# A minibinder against the helicase ATP-binding domain of reverse gyrase 1

The surface covered by this binder consists of an exposed strand, the loops at either end of it and the face of a neighbouring helix. It belongs to the helicase ATP-binding domain of reverse gyrase 1 from *Sulfurisphaera tokodaii*. Every structure and every verdict on binding here was computed, not measured.

Target sequence: IKRLAKSESFSLSAPTGLGKTTTLLVYSLFFSNTTLYVVPTNSLKDQICERLRNMGAKVSCNDVKEEYINVATFNRILRHYDNYVSLQPKLVIVDDSDMILKSGKTTEVMAKILGISEEIFQYAISLIRLKRILKFNEDDKELKNKIVELEYKIGSWKPFVQFLVASATLRPKGIKQQALRTLIGFEP

Starting binder, 65 residues: PYIKVKNKENIKEAIEEFKENYGKPTHIEFEFDKDKVSKEEQEETFSLLIKEIAKFYKEKEKEEQ

In silico complex, binder last:
């Protein structure tokens, strides 16, 4: 309902070197909501924090703060997991998803940050598995029916967090990564 | 939905399509032909599209308050 319209998730892919970081920083400044900006390295974290501070933003780089742009590496998110899950950000930006969402474990943690329930995430995982099996059993009507049921169940879930994902060109091949992409509407 | 942007001329149509799909997660792919679109033009196109999206969402946020 209105909550879906407010979450307004999208992803973008573009060649490296296009100044994606600068543009994403400007995008984050348009909103005065609790934001989580995820970066791959501490060096990039320091750069982004300094730039946001110089632009006059309410930025937090060491503590988790509501109503701030919280900048963190994924390693820090893992070490302080409960704090970041409890943050309940309205906007999550992943600046280099190819490096950050590289494994199933990192993808699982990101799903929790985004407020995706374990139940919905498992439905999406099952959907990807069944679609892979269907490739070898193309005429299996029972399998097709199960796929349709799962698509209905995950289609009823609506995001409450705006999720911006920037990637270079690599498409993930892992089941959990594909499940997350399906849930947030990224096309195959 | 899936929106492709290949050059600066695509921006107006891409924004219209993005707005028509308001409320749905959307993927934007920038597919620049490096032989036809300069690095500077690629950066301008990327920045302009994202700024228009941010402006659109900000306007929507105000309407819902």
């Amino acid at each position: 309902i209105k909550r879906l319209a407010k979450s307004e998730s999208f992803s973008l892919s573009a060649p490296t070197g296009l100044g994606k970081t600068t543009t994403l920083l400007v995008y984050s400044l348009f909103f005065s909501n609790t934001t989580l900006y995820v970066v791959p390295t501490n060096s990039l974290k320091d750069q982004i924090c300094e730039r946001l501070r110089n632009m006059g933003a309410k930025v937090s780089c060491n503590d988790v703060k509501e109503e701030y742009i919280n900048v963190a590496t994924f390693n820090r998110i893992l070490r302080h997991y409960d704090n970041y899950v409890s943050l309940q950000p309205k906007l999550v930006i992943v600046d280099d998803s190819d490096m950050i969402l590289k494994s199933g474990k990192t993808t699982e943690v990101m799903a929790k940050i985004l407020g995706i329930s374990e139940e919905i995430f498992q439905y999406a995982i099952s959907l990807i598995r069944l679609k892979r099996i269907l490739k070898f059993n193309e005429d299996d009507k029972e399998l097709k029916n199960k796929i349709v049921e799962l698509e209905y169940k995950i289609g009823s879930w609506k995001p409450f967090v705006q999720f911006l994902v920037a990637s270079a060109t690599l498409r993930p091949k892992g089941i959990k990564q594909q499940a997350l992409r399906t849930l947030i509407g990224f096309e195959p | 939905p899936y929106i492709k942007v290949k050059n600066k001329e695509n921006i107006k149509e891409a924004i219209e399509e993005f707005k028509e799909n308001y409320g749905k997660p959307t993927h934007i792919e920038f597919e620049f032909d490096k032989d036809k679109v300069s690095k500077e033009e690629q950066e301008e196109t990327f920045s302009l599209l994202i700024k228009e999206i941010a402006k659109f969402y900000k306007e929507k946020e105000k309407e819902e308050q």

In the starting model, the binder's second strand paired with the target strand around Ser11 and Ser13, while its second helix lay against the target's Thr23, Tyr27 and Phe30. At each step, a script made changes to the best design so far.

## Step 1

With histidine 27 to leucine and glutamine 42 to isoleucine, the binder was predicted to stick less well than the starting design. His27 had hydrogen-bonded to the target's Ser11 and Ser13, whereas Gln42 only grazed the target. No reliable complex emerged, but the histidine is the likelier loss, since a leucine side chain cannot bond to serine hydroxyls.

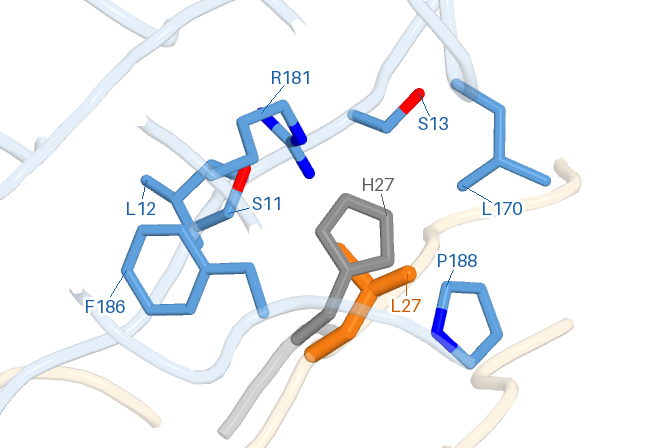
Histidine 27 to leucine near target Ser11, Leu12 and Ser13, with the old side chain gray, the new one orange and target residues blue. Throughout, dashed lines are the polar contacts of just the one model drawn; the text goes by what most predictions agree on, which may be fewer bonds.

## Step 2

After tyrosine 22 to arginine, lysine 51 to leucine, alanine 54 to glycine and tyrosine 57 to asparagine, binding was expected to rise greatly. Lys51 had made no lasting contact, but leucine settled against the target's Thr23, Val26, Tyr27 and Phe30, a largely hydrophobic helix face. Tyr57 had simply rested on the target, whereas the smaller asparagine hydrogen-bonded to target Tyr27, Gln162 and the Glu8 backbone, and through its own backbone to Ser7.

Gly54 only brushed the target helix, perhaps making room for its neighbours, and Arg22 gave up the tyrosine's bond to target Glu8. No single change can take the credit, and all four were carried forward.

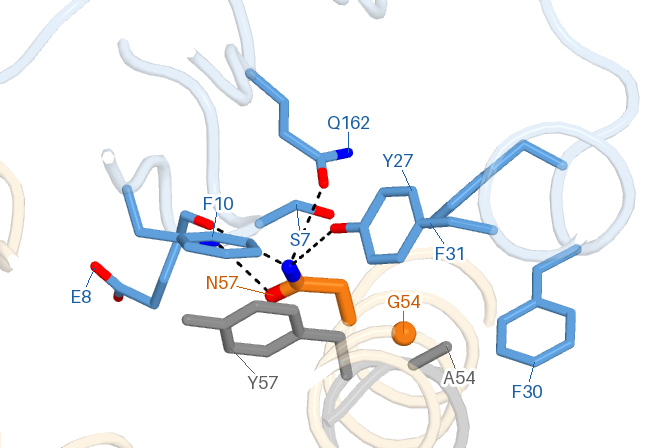
Tyrosine 57 to asparagine and alanine 54 to glycine, with target Ser7, Glu8, Tyr27, Phe30, Phe31 and Gln162.

## Step 3

Carrying glutamate 43 to lysine and isoleucine 50 to valine, the modelled complex appeared about as stable as the best design so far. Position 43 touched the target's Leu18 with either charge. The shorter valine lost target Phe10 and Tyr27 but held Leu12 and Thr23, which apparently sufficed. Neither change was kept.

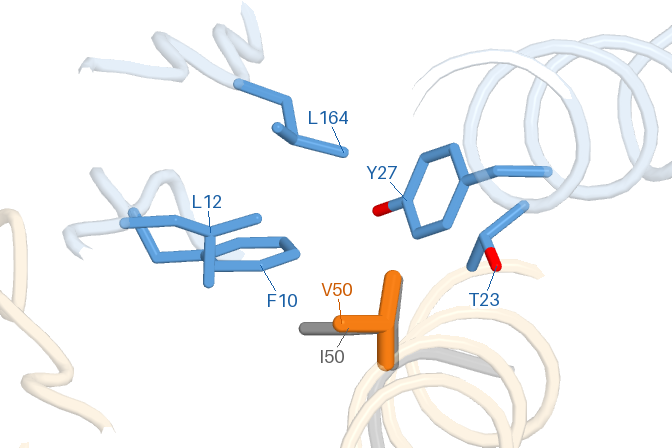
Isoleucine 50 to valine among target Phe10, Leu12, Thr23 and Tyr27.

## Step 4

Phenylalanine 18 to isoleucine with glutamate 61 to isoleucine gave a far weaker predicted interaction. Ile18 no longer reached the target's Phe10, removing a contact between aromatic rings. Ile61 still lay on target Phe31 but could not replace the glutamate's hydrogen bond to Asn33. Either loss could have mattered.

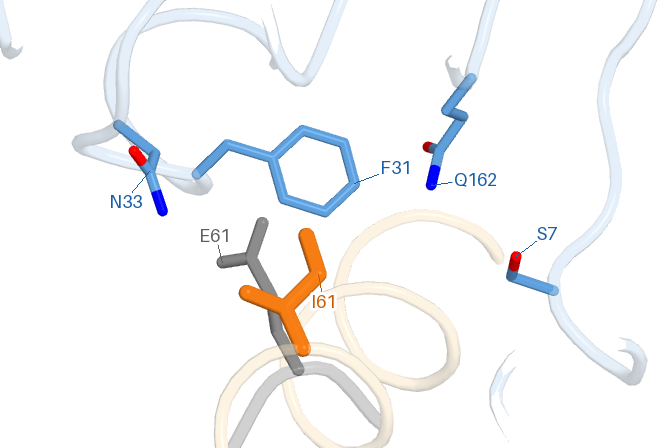
Glutamate 61 to isoleucine beside target Phe31 and Asn33.

## Step 5

The binder bearing arginine 22 to lysine, glutamate 29 to isoleucine, phenylalanine 32 to glutamine and phenylalanine 46 to leucine was predicted to stick far less well. It could not be placed with confidence. Arg22 and Glu29 had contributed little contact, so suspicion falls on the rings: Phe32 had covered target Pro15 and Leu18, and Phe46 had nestled among target Leu12, Ala14, Leu18, Lys20 and Thr23.

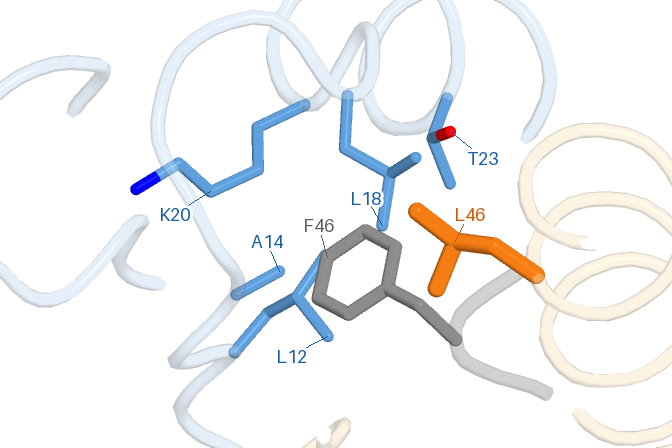
Phenylalanine 46 to leucine among target Leu12, Ala14, Leu18, Lys20 and Thr23.

## Step 6

With leucine 48 to glutamate and asparagine 57 to leucine, binding was expected to decrease. Position 48 stayed clear of the target. Leu57 still touched target Glu8 and Phe31, but all the asparagine's hydrogen bonds were gone. The two side chains are similar in size, which suggests that this site favors a polar group.

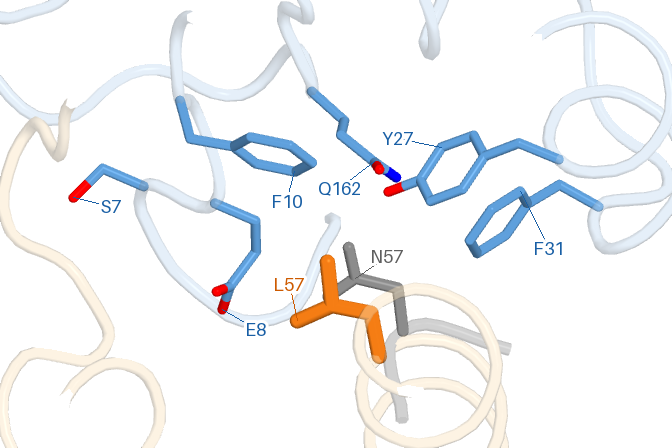
Asparagine 57 to leucine near target Ser7, Glu8, Tyr27, Phe31 and Gln162.

## Step 7

Carrying phenylalanine 30 to arginine and lysine 60 to alanine, the complex appeared far less stable in the prediction, with no dependable arrangement. The binder's Phe30 had paired its backbone with target Ser13 and leaned on Ala14, a nonpolar contact probably ill suited to a charge. Alanine also removed Lys60's salt bridge to target Glu8.

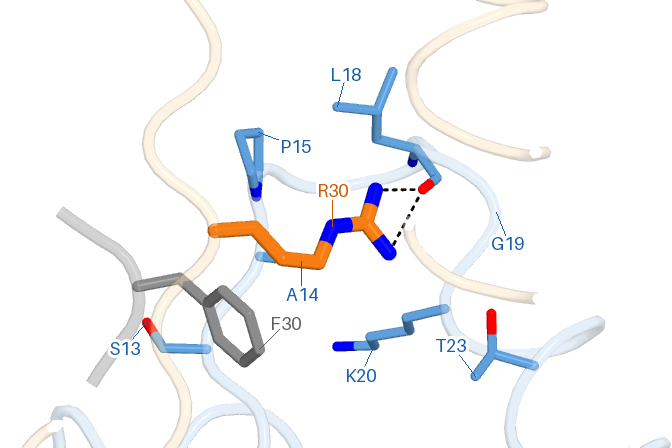
Binder phenylalanine 30 to arginine near target Ser13, Ala14 and Pro15.

## Step 8

Lysine 24 to arginine with glutamate 43 to lysine gave a stronger predicted interaction. Lys24 had only skimmed the target, but arginine lay against target Ile154 and Gly155 and hydrogen-bonded to the Thr182 backbone. Its flat guanidinium group suits both packing and bonding to a carbonyl. Lys43 still touched target Leu18 and had brought no evident gain in step 3, so the arginine probably mattered more, though it was not tested alone. Both changes were carried forward.

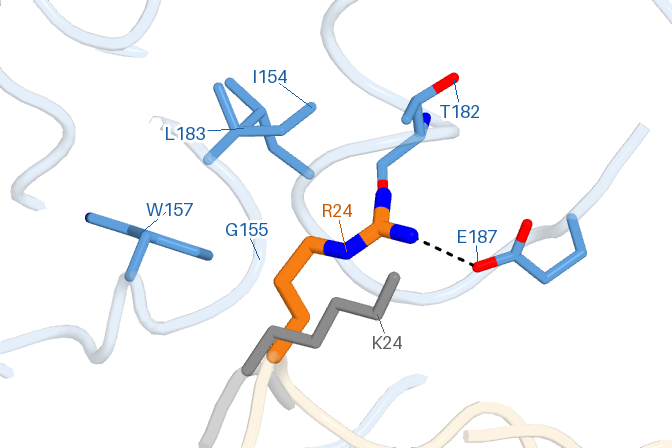
Lysine 24 to arginine beside target Ile154, Gly155, Trp157 and Thr182.

## Step 9

With arginine 24 to lysine, threonine 26 to valine, phenylalanine 30 to tryptophan and phenylalanine 46 to tyrosine, the binder was predicted to stick far less well than the best design so far. No trustworthy complex was found. Besides undoing the arginine and altering a paired strand residue, this enlarged both rings beside target Ala14, which may have crowded the interface.

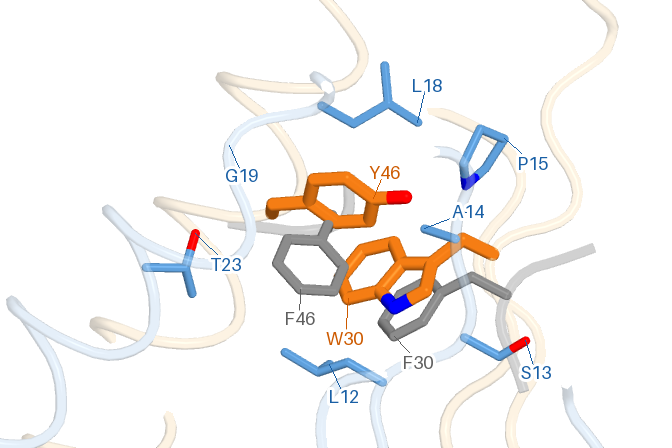
Phenylalanine 46 to tyrosine and phenylalanine 30 to tryptophan, near target Leu12, Ala14, Leu18 and Thr23.

## Step 10

After isoleucine 28 to proline, lysine 39 to histidine, lysine 43 to leucine and glutamate 63 to aspartate, binding was expected to fall sharply. The model gave no convincing placement. Ile28 had made backbone hydrogen bonds with target Ser11 and Ser13, and proline, lacking an amide hydrogen, would probably break that pairing. Lys39's bond to the target's Thr16 backbone was also at stake.

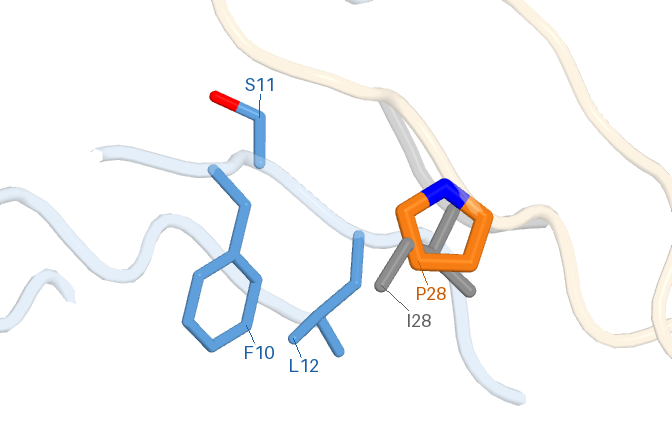
Isoleucine 28 to proline against target Phe10, Ser11 and Leu12.

## Step 11

Carrying phenylalanine 32 to valine and phenylalanine 46 to leucine, the modelled complex appeared far less stable. Val32 lost hold of target Leu18, while Leu46 kept Leu12 and Leu18 but missed Ala14, Lys20 and Thr23. Both replacements were still hydrophobic, so size and shape seem to count here.

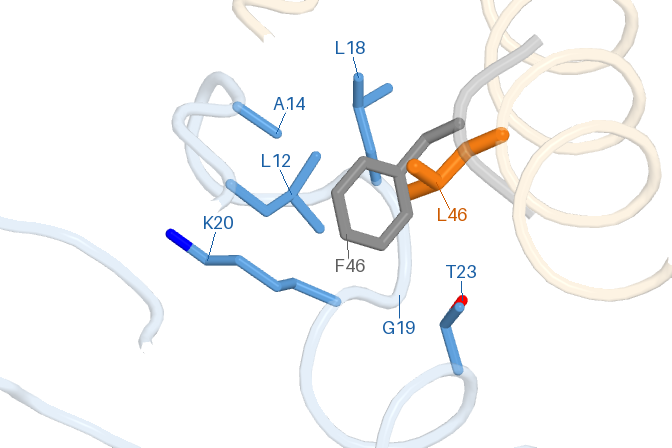
Phenylalanine 46 to leucine with target Leu12, Ala14, Leu18, Lys20 and Thr23.

## Step 12

Isoleucine 28 to leucine, phenylalanine 46 to histidine, leucine 51 to isoleucine and asparagine 57 to glutamine together gave a far weaker predicted interaction. Leu28 preserved the strand pairing, but His46 lost target Leu12 and Ala14, and Ile51 lost target Thr23 and Tyr27. The longer Gln57 still bonded to target Glu8 and Tyr27, though not to Ser7 or Gln162. Several small mismatches may have added up.

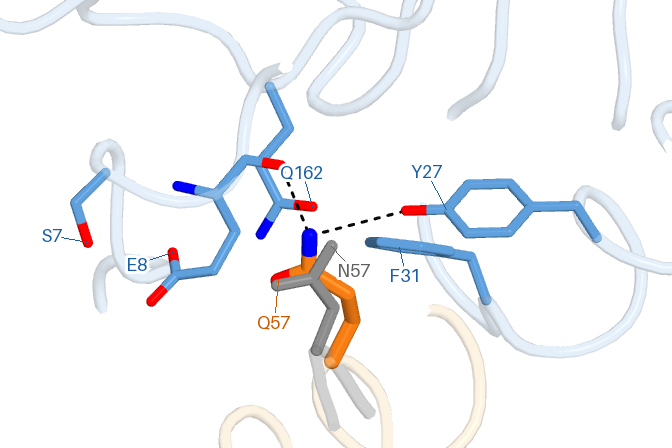
Asparagine 57 to glutamine near target Ser7, Glu8, Tyr27 and Gln162.

## Step 13

The binder bearing phenylalanine 18 to leucine, phenylalanine 32 to isoleucine, phenylalanine 46 to arginine and asparagine 57 to tryptophan was predicted to stick far less well. Its position on the target was uncertain, so contacts cannot identify a cause. It had given up three rings that touched the target and put a bulky one where the small asparagine had hydrogen-bonded.

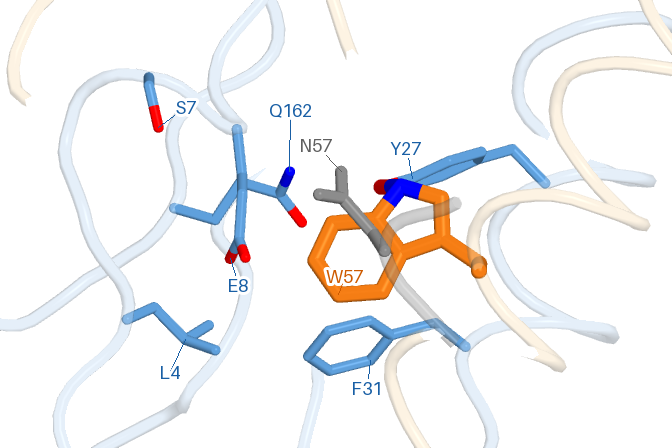
Asparagine 57 to tryptophan near target Ser7, Glu8, Tyr27, Phe31 and Gln162.

## Step 14

With proline 1 to glycine and leucine 48 to glutamate, binding was expected to stay roughly level. Neither position engaged the target, before or after, and neither change was kept. This tolerance of Glu48 points to Leu57 as the likely cause of the decline in step 6.

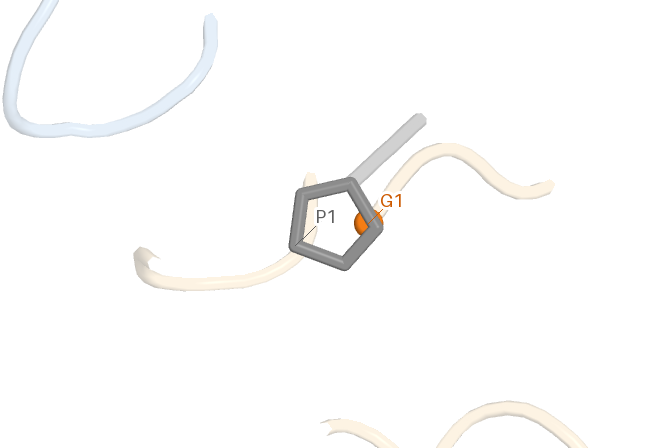
Proline 1 to glycine, with no target residue close enough to be drawn.

## Step 15

Carrying glutamate 31 to aspartate and isoleucine 50 to valine, the complex appeared about as stable in the prediction. Position 31 made no persistent contact. Val50 lost target Phe10 and Leu12 and retained only Thr23, so the contacts do not explain why it was tolerated. The best design so far stood.

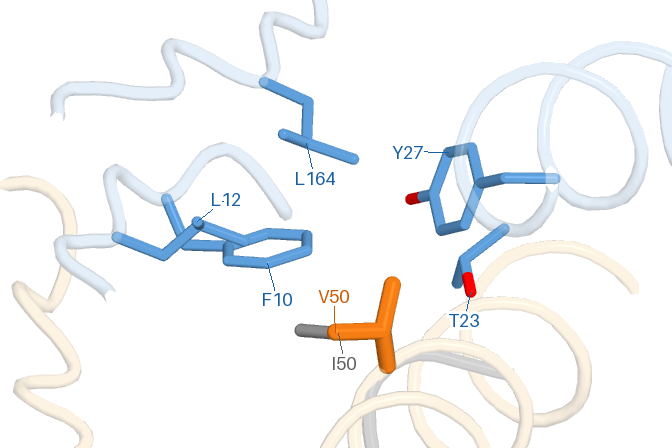
Isoleucine 50 to valine near target Phe10, Leu12 and Thr23.

## Step 16

Phenylalanine 18 to tyrosine, phenylalanine 46 to alanine, isoleucine 53 to valine and glutamate 64 to methionine gave a far weaker predicted interaction. Ala46 touched only target Leu18, probably leaving a hollow where the ring had been. Tyr18 gained a bond to the target's Glu8 backbone but lost Phe10, which Val53 still touched. Met64 exchanged a hydrogen bond to the target's Lys6 backbone for contact with Lys2.

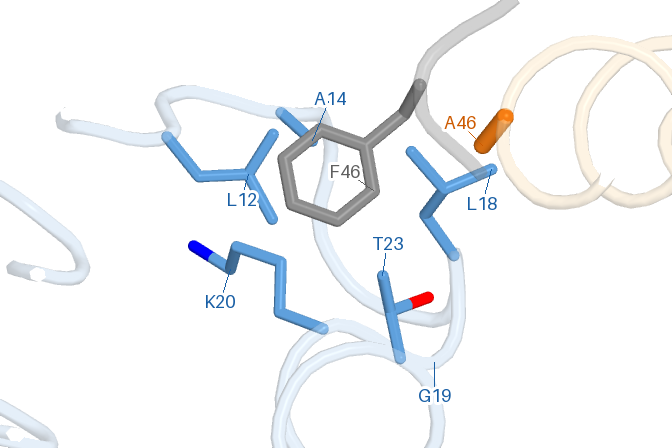
Phenylalanine 46 to alanine among target Leu12, Ala14, Leu18, Lys20 and Thr23.

## Step 17

After phenylalanine 30 to leucine and leucine 51 to isoleucine, binding was expected to decrease. Leu30 kept its contacts with target Ser13 and Ala14, although the binder's Phe46 lost Ala14. Ile51 retained only the target's Phe30. As in step 12, branching close to the backbone seemed to limit its reach across the target helix.

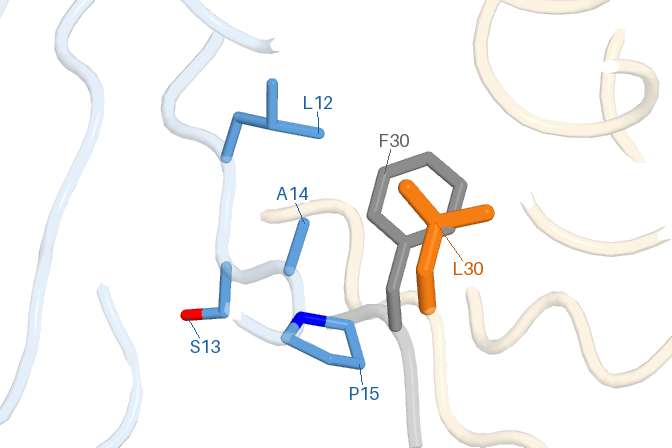
Binder phenylalanine 30 to leucine beside target Leu12, Ser13, Ala14 and Pro15.

## The best design

The best design overall came from step 8. It carried Arg22, Arg24, Lys43, Leu51, Gly54 and Asn57, and was predicted to bind far better than the start, with a confidently modelled interface.

Its sequence: PYIKVKNKENIKEAIEEFKENRGRPTHIEFEFDKDKVSKEEQKETFSLLILEIGKFNKEKEKEEQ

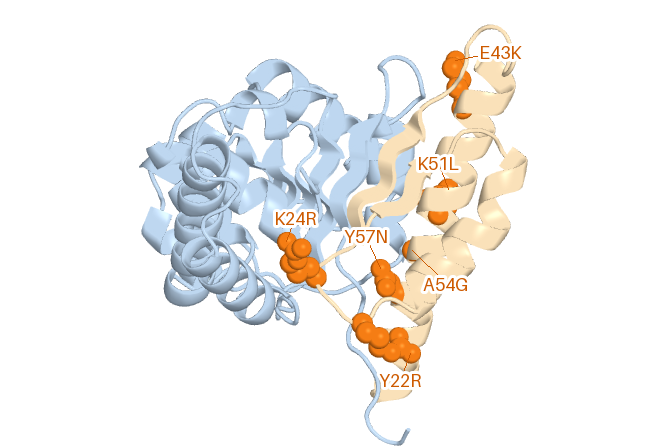
The whole final complex, with the target pale blue, the binder pale orange and side chains that differ from the start as orange spheres.

## What this target wants

Because changes came in groups, the preferences at single positions are inferences. The predictions favor an unbroken binder strand from Thr26 to Phe30, paired with target Ser11 and Ser13, with histidine at 27 to bond to those serines and no proline at 28.

They favor phenylalanine at binder position 46, among target Leu12, Ala14, Leu18, Lys20 and Thr23, and also at 18, 30 and 32. Every design that replaced one of these rings fared worse, whether with a smaller, larger or charged residue. Against the target helix, they favor leucine at 51 over isoleucine.

At the polar edges, they favor a short hydrogen-bonding asparagine at 57 and an arginine at 24 that reaches the target's Thr182 backbone. Longer or nonpolar residues at 57 are best avoided. Binder positions 1, 31, 43 and 48 appeared tolerant of the changes tried, and 50 accepted either isoleucine or valine.